Interviewer: The target is a serine protease from Kyrpidia, possibly just one domain of it, and the binder is a nanobody, each numbered sequentially along its chain.

Target: MRCWADIRGDIVVFTLEETSSGQVQPRPPVSPEVSRAMPGRSGVLIHAVGGVGLNQIGGCIDVLNIHAYVKQIDVPRLAYVATDVRQLTAFMRVAKAWGLHGRASYFNHMADALEHLGGSSVRAVMTA

Starting design: QVQLQESGGGLEQAGDSLRLSCAASGLTDSDTVDGWFRQAPGKEREFVAYISLRDGSTYYTNSVKGRFTISRDNAKNTVYLQMNSLKPEDTAVYYCARWNPIEYLLYGYESIYWGQGTQVTVSS

Computed backbone of the complex, before any changes:
């Protein structure tokens, strides 16, 4: 599995992608802009691209460290994006395990999640 | 420089308990976390348990939740993994680790300080 981060306004977007061969992939370089911006963000979005396994969502080191980061900077709003409802259910279980479910929202589409994190009202797929 | 040394591994029977220790040296900050990983033969190293140095919060992988407990003695700079109700599936080399989650997200596995590992073998 591969993980990288991008900045969109005041939001850090983490993307998780399944690697086709199961080969260990180098972590993509994080730009200096992203590195400087990661402290002090007001929202985090976690996007699972199709093919990311439910076991990877529940137990891989990247998911662990994203949630540890969310806790360390005390991010007020967290959004998950995945096209498969089973992936979103797995993320809900992770959010509950971290005590973050109350600030989490779940979406099928990136645009809806970004609008929600920007403060607009958007109907999520699953809300607390 | 951070140095980590595990101890307490051994051969156990299913249902037994075992306590692993990890003595750490070197300075860290409050954003540092300690944890345990394990590697079974032919498998990738997997996360087991995490404890935050900032607030003491813990997180466990699902397969050990309710059976394993991570704890830390700040005065001794030592992290423990109490393993109860051991199963043959828990057979692995257990690694103590110390890292900063933000540095991990930036730099990957290279940012993790690893111990040398201790073998745990659980027979049925």
């Amino acid at each position: 599995m591969r993980c990288w981060a991008d900045i969109r306004g005041d939001i850090v977007v983490f993307t998780l992608e399944e690697t086709s061969s199961g080969q260990v992939q180098p972590r993509p370089p994080v730009s200096p802009e992203v590195s400087r911006a990661m402290p002090g963000r007001s929202g985090v979005l976690i996007h699972a691209v199709g093919g990311v396994g439910l076991n990877q969502i529940g137990g891989c080191i990247d998911v662990l460290n994203i949630h540890a980061y969310v806790k360390q900077i005390d991010v007020p709003r967290l959004a998950y994006v995945a096209t498969d409802v089973r992936q979103l259910t797995a993320f809900m279980r992770v959010a509950k395990a971290w005590g973050l479910h109350g600030r989490a929202s779940y979406f099928n589409h990136m645009a809806d999640a970004l609008e929600h994190l920007g403060g607009s009202s958007v109907r999520a797929v699953m809300t607390a | 420089q951070v140095q980590l040394q595990e101890s307490g591994g051994g051969l156990e029977q299913a249902g037994d308990s075992l306590r692993l220790s990890c003595a750490a040296s070197g300075l860290t900050d409050s954003d540092t976390v300690d944890g345990w990983f394990r590697q079974a033969p032919g498998k990738e190293r997997e996360f087991v348990a995490y404890i935050s140095l900032r607030d003491g919060s813990t997180y466990y992988t699902n397969s050990v939740k309710g059976r394993f407990t991570i704890s830390r003695d700040n005065a001794k700079n030592t992290v423990y993994l109490q393993m109860n109700s051991l199963k043959p599936e828990d057979t692995a080399v257990y690694y103590c680790a110390r890292w900063n989650p933000i540095e991990y997200l930036l730099y990957g596995y290279e940012s993790i300080y690893w111990g040398q590992g201790t073998q745990v073998t659980v027979s049925s």

How does the binder sit?

Designer: Mostly against the target's helical stretch from I61 to Q72. The binder's CDR3 covers much of it, CDR2 reaches target A97 and W98, and framework residues F37 and F47 rest on target I61 and L64. All structures and outcomes here are computed, with no experimental confirmation.

Interviewer: The first trial is R54->M/P101->M/L105->Y. Binder R54 hydrogen-bonds to the backbone of target Q72, P101 lies against target N65, A68 and Q72, and L105 against F14, N65 and Y69. What is the predicted effect?

Designer: Decline, and a steep one. No reliable pose emerges. Losing arginine's hydrogen bond, losing proline's rigidity or crowding position 105 could each contribute.

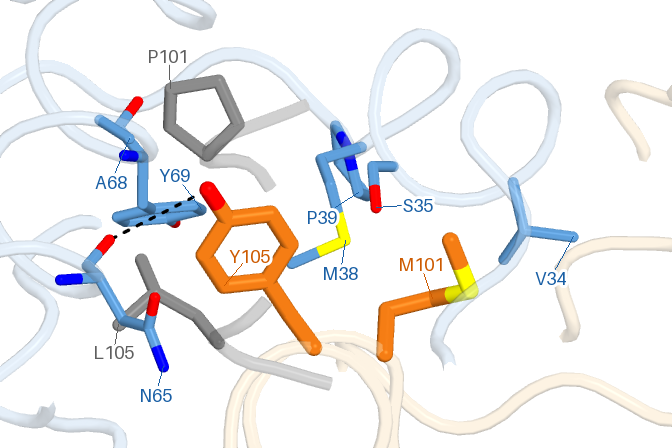
Binder L105->Y and P101->M near target N65, A68 and Y69, with old side chains gray, new ones orange and target residues blue. Here and below, any dashes link polar atoms that lie close in one sampled model; the text follows the consensus of the predictions, so the two can differ.

Interviewer: In S30->R/D31->Y/N100->P, binder S30 has no steady contact, D31 makes a backbone hydrogen bond with target Q72, and N100 grazes Q72. Would binding differ?

Designer: Yes, it is predicted to be much weaker, with no settled pose. Proline might distort CDR3, but the substitutions cannot be separated.

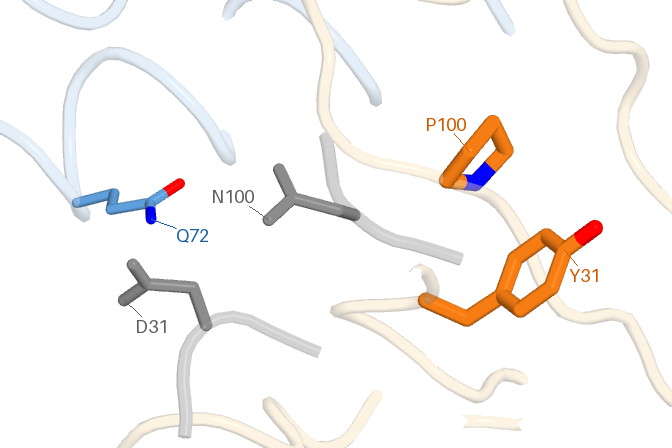
Binder N100->P and D31->Y beside target Q72.

Interviewer: Rate Y50->M/Y59->M/G108->W. Both binder tyrosines touch target L64 and W98, with Y50 also on A68 and Y59 on A97. G108 has no lasting contact.

Designer: Very harmful, the prediction suggests, and the binder finds no convincing placement. Flexible methionines may fit that hydrophobic patch poorly, or tryptophan may disturb the loop.

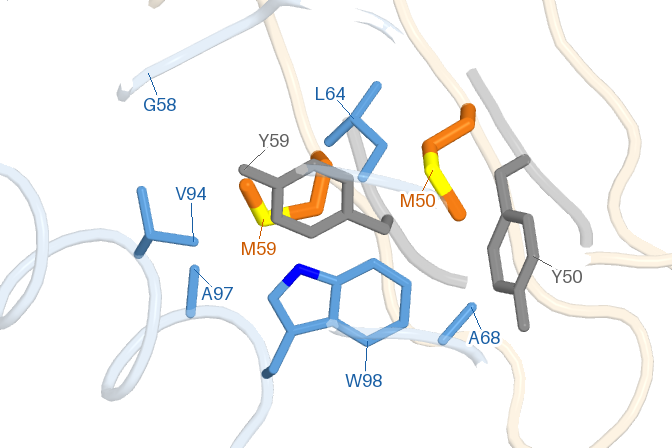
Binder Y59->M and Y50->M near target L64, A68, A97 and W98.

Interviewer: Y59->Q/P101->L replaces the binder's tyrosine on target L64, A97 and W98 and its proline on N65, A68 and Q72. Which way does binding move?

Designer: Downward, as modelled. Q59 keeps target L64 and W98, L101 keeps only A68, and binder D31 loses its hydrogen bond to Q72. Thinner packing along the helix may be the cost.

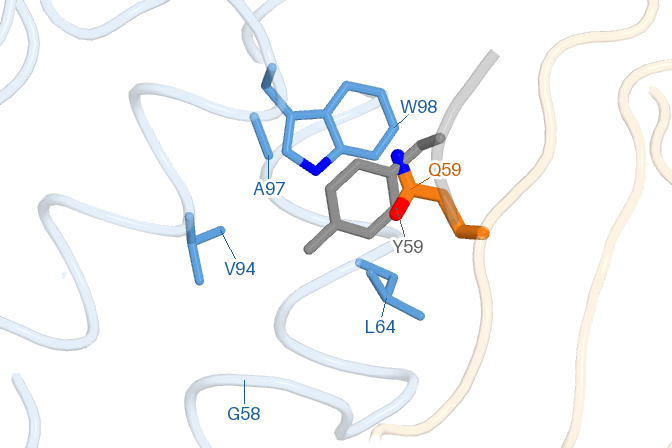
Binder Y59->Q near target L64, A97 and W98.

Interviewer: Binder I102 rests on target Y69, and L106 on target V30 and S35. Does I102->W/L106->W gain or lose affinity?

Designer: It loses much of its predicted affinity and has no dependable pose. One or both tryptophans may be too bulky.

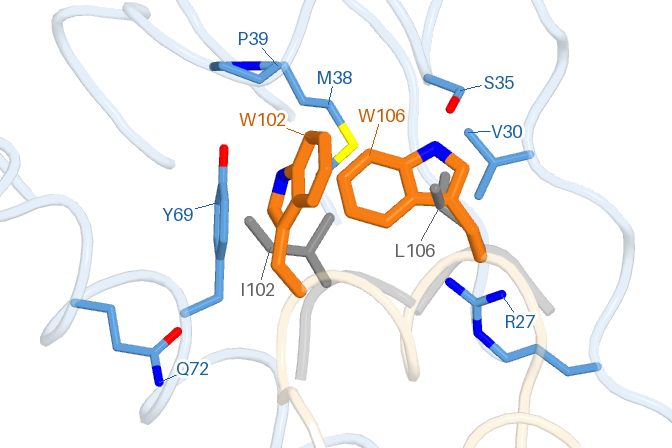
Binder L106->W and I102->W near target V30, S35 and Y69.

Interviewer: Binder Y104 lies against target I61, D62 and N65 and hydrogen-bonds to D62. What is the word for Y104->L?

Designer: Decline. This substitution alone sharply lowers predicted binding and leaves the pose uncertain. Leucine cannot hydrogen-bond through its side chain, so it probably suits polar D62 and N65 badly.

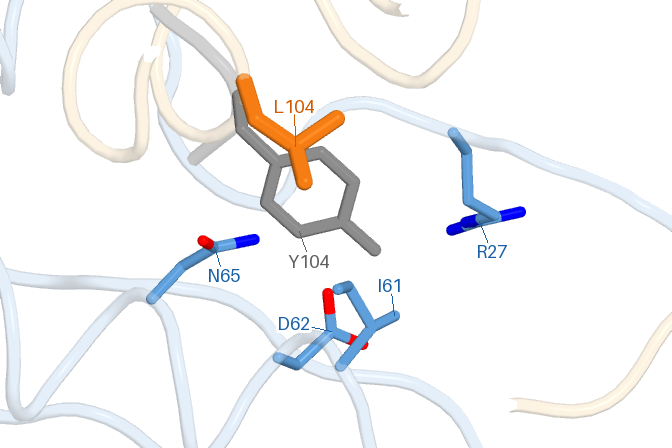
Binder Y104->L near target I61, D62 and N65.

Interviewer: Y50->F/Y104->R changes that same tyrosine and removes the hydroxyl from binder Y50, which sits on target L64, A68 and W98. Would this bind any differently?

Designer: Yes, far more weakly in the prediction. Arginine could in principle pair with target D62, but no trustworthy pose shows it. Either substitution could be responsible.

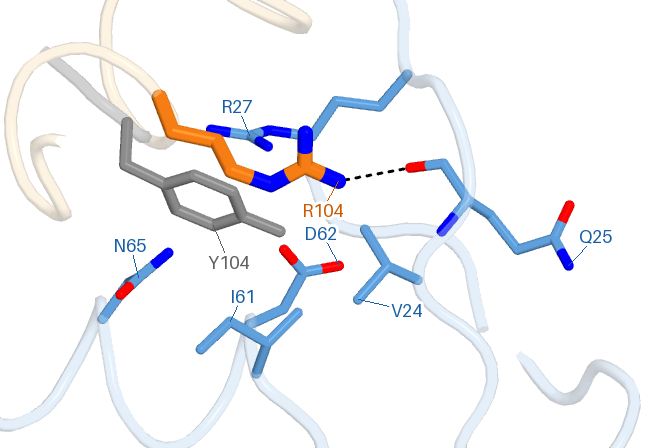
Binder Y104->R near target R27, I61, D62 and N65.

Interviewer: How does R54->Q/G108->A/Y109->A rate? Binder R54 bonds to target Q72, G108 makes no regular contact, and Y109 covers target I61.

Designer: Most likely very harmful, with no clear pose computed. Alanine may leave I61 exposed, and glutamine may fall short of Q72.

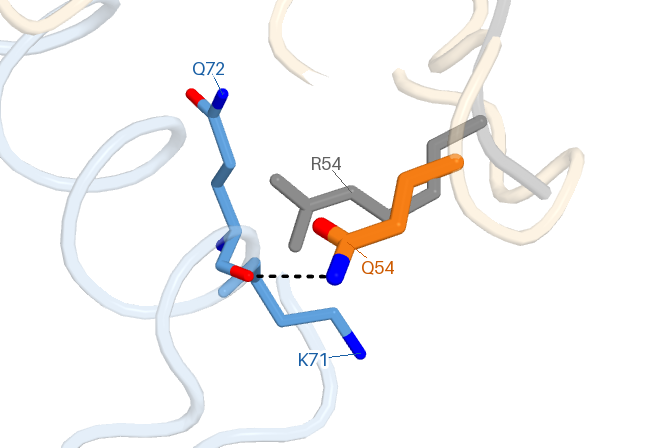
Binder R54->Q beside target K71 and Q72.

Interviewer: Y59->V on its own shrinks the binder residue touching target L64, A97 and W98. Where does binding go?

Designer: Nowhere; the prediction stays about flat. V59 touches only W98, so a small hydrophobic group seems sufficient here. The working design is still the starting one.

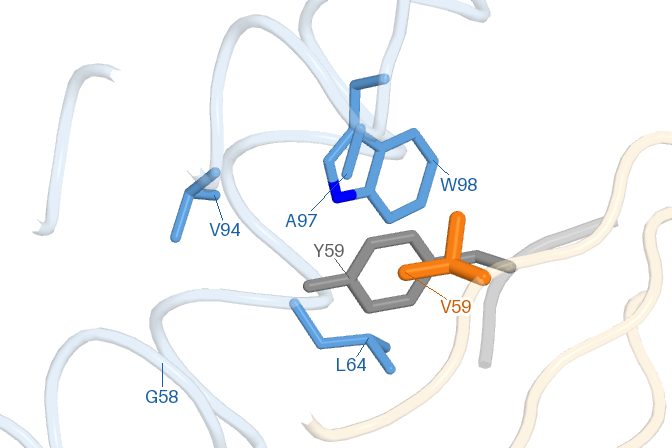
Binder Y59->V near target L64, A97 and W98.

Interviewer: Y50->F/P101->R/Y104->S alters the binder residues on target L64, A68 and W98, on N65, A68 and Q72, and on I61, D62 and N65, respectively. Is affinity gained or lost?

Designer: Lost, heavily, as computed, and no firm pose remains. A long, charged arginine may not fit where proline meets the helix, though no substitution is isolated.

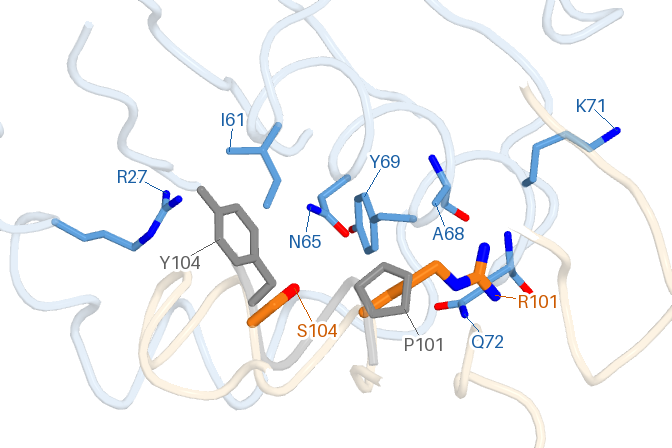
Binder P101->R and Y104->S, laid onto the earlier design's pose, near target I61, N65, A68 and Q72.

Interviewer: Take Y59->F/I102->V/G108->Y. Binder Y59 meets target L64, A97 and W98, I102 meets Y69, and G108 has no stable partner. Your prediction?

Designer: Decline. F59 retains only L64, while V102 stays on Y69. Y108 reaches target P26, P28 and P29, and binder D31 now packs against Q72, but binder Y109 leaves target I61. The new contacts may not repay those lost at I61 and W98.

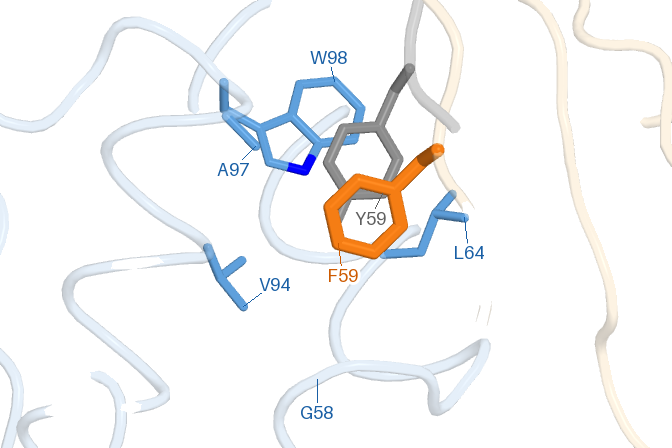
Binder Y59->F near target L64, A97 and W98.

Interviewer: Binder V33 brushes target Q72, W99 hydrogen-bonds to N65, and L105 sits against F14, N65 and Y69. Would V33->A/W99->F/L105->F change binding?

Designer: Yes, it is expected to be far weaker, and the pose is unresolved. Phenylalanine lacks tryptophan's ring NH for bonding to N65, and may also crowd position 105.

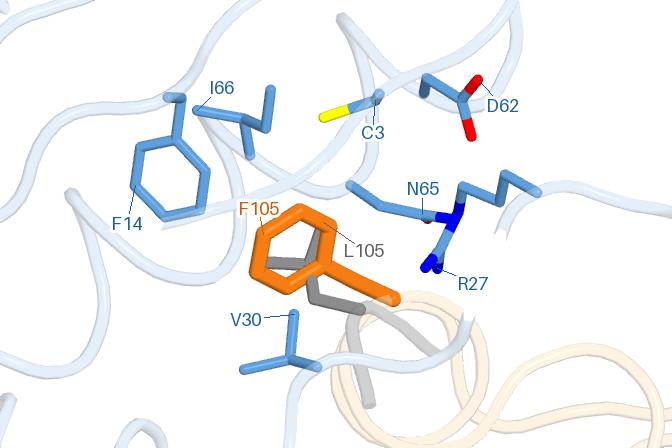
Binder L105->F near target F14, V30 and N65.

Interviewer: Rate Y59->V/Y104->S/I112->V. Binder Y59 contacts target L64, A97 and W98, Y104 contacts I61, D62 and N65, and I112 just skims I61.

Designer: Strongly beneficial, by the prediction, and it becomes the working design. V59 touches W98, S104 hydrogen-bonds to N65, and V112 still skims I61. Binder F37, F47 and W99 gain contacts with target L64, G59 and I61, respectively. Meanwhile, binder D31 loses its bond to Q72, Y50 leaves L64, and P101 leaves Q72.

A small polar residue at 104 may let the binder settle closer while still offering the hydrogen bond leucine cannot. Y59->V alone is neutral, but the credit cannot be assigned to one substitution. Serine also appears in the unfavorable Y50->F/P101->R/Y104->S, so context seems to matter.

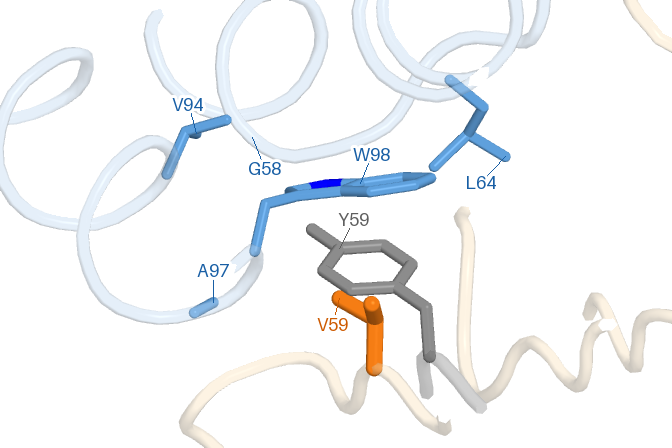
Binder Y59->V near target L64, A97 and W98.

Interviewer: In this working design, binder D31 only grazes target Q72. Which direction does D31->G take binding?

Designer: Upward in the prediction, so it is carried forward. G31 has no steady contact, and the contacts do not explain the gain.

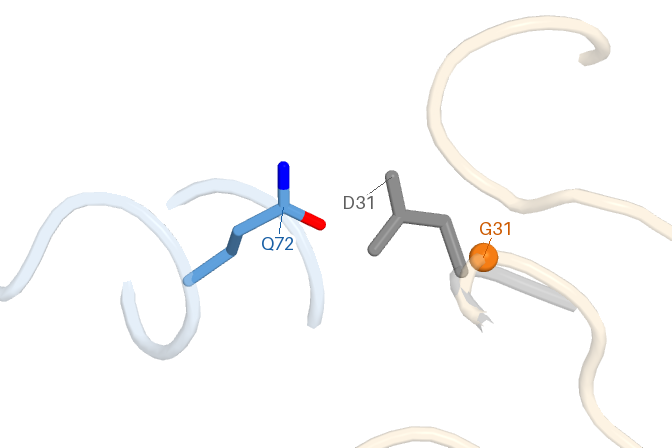
Binder D31->G beside target Q72.

Interviewer: Binder L106 now lightly touches target P28, V30 and S35, and Y107 brushes P28. Does L106->T/Y107->K gain or lose affinity?

Designer: It gains predicted affinity, and both substitutions are kept. T106 packs against V30, while K107 only brushes P28. Binder L105 gains target P29 and loses F14, and binder R54 stops packing on Q72. The shorter threonine may bring CDR3 closer to the target's loop, although lysine could also contribute.

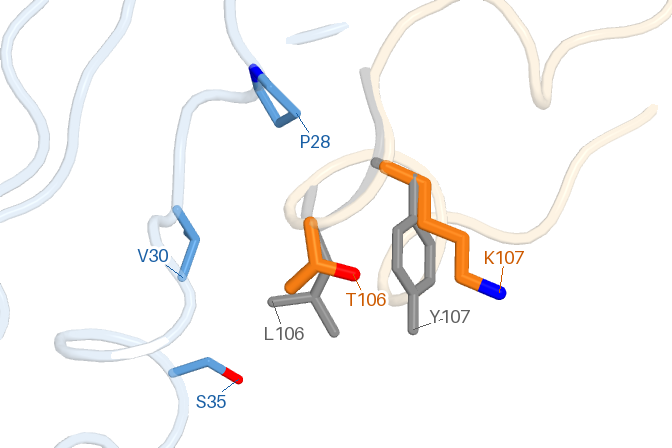
Binder L106->T and Y107->K near target P28, V30 and S35.

Interviewer: Which design is best overall?

Designer: That one, carrying D31->G/Y59->V/Y104->S/L106->T/Y107->K/I112->V. It is predicted to bind far better than the start, with a confidently modelled interface.

Final design: QVQLQESGGGLEQAGDSLRLSCAASGLTDSGTVDGWFRQAPGKEREFVAYISLRDGSTVYTNSVKGRFTISRDNAKNTVYLQMNSLKPEDTAVYYCARWNPIESLTKGYESVYWGQGTQVTVSS

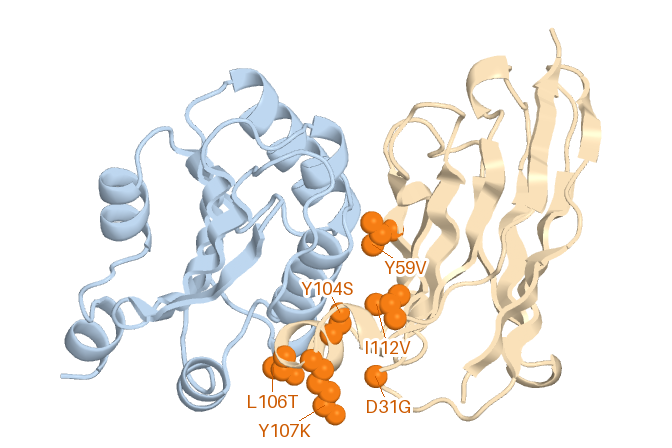
The whole final complex, with the target pale blue, the binder pale orange and side chains that differ from the start as orange spheres.

Interviewer: What does this target want from a binder?

Designer: The predictions favor aromatic cover over target I61 and L64, shared among binder F37, F47, W99, Y109 and W114. They favor hydrogen-bonding side chains beside that patch, with binder W99 and S104 engaging target N65, and Y109 engaging D62. Binder Y50 and a modest hydrophobic residue at 59 cover target W98. Compact P101 and I102 follow the helix from N65 to Q72, while L105 and T106 meet target V30, L105 through a backbone hydrogen bond.

The clearest thing to avoid is leucine at binder position 104. Larger residues at 101, 102, 105 or 106, and replacements of Y50 or W99, also accompany predicted losses, but only in combinations, so those warnings are less certain.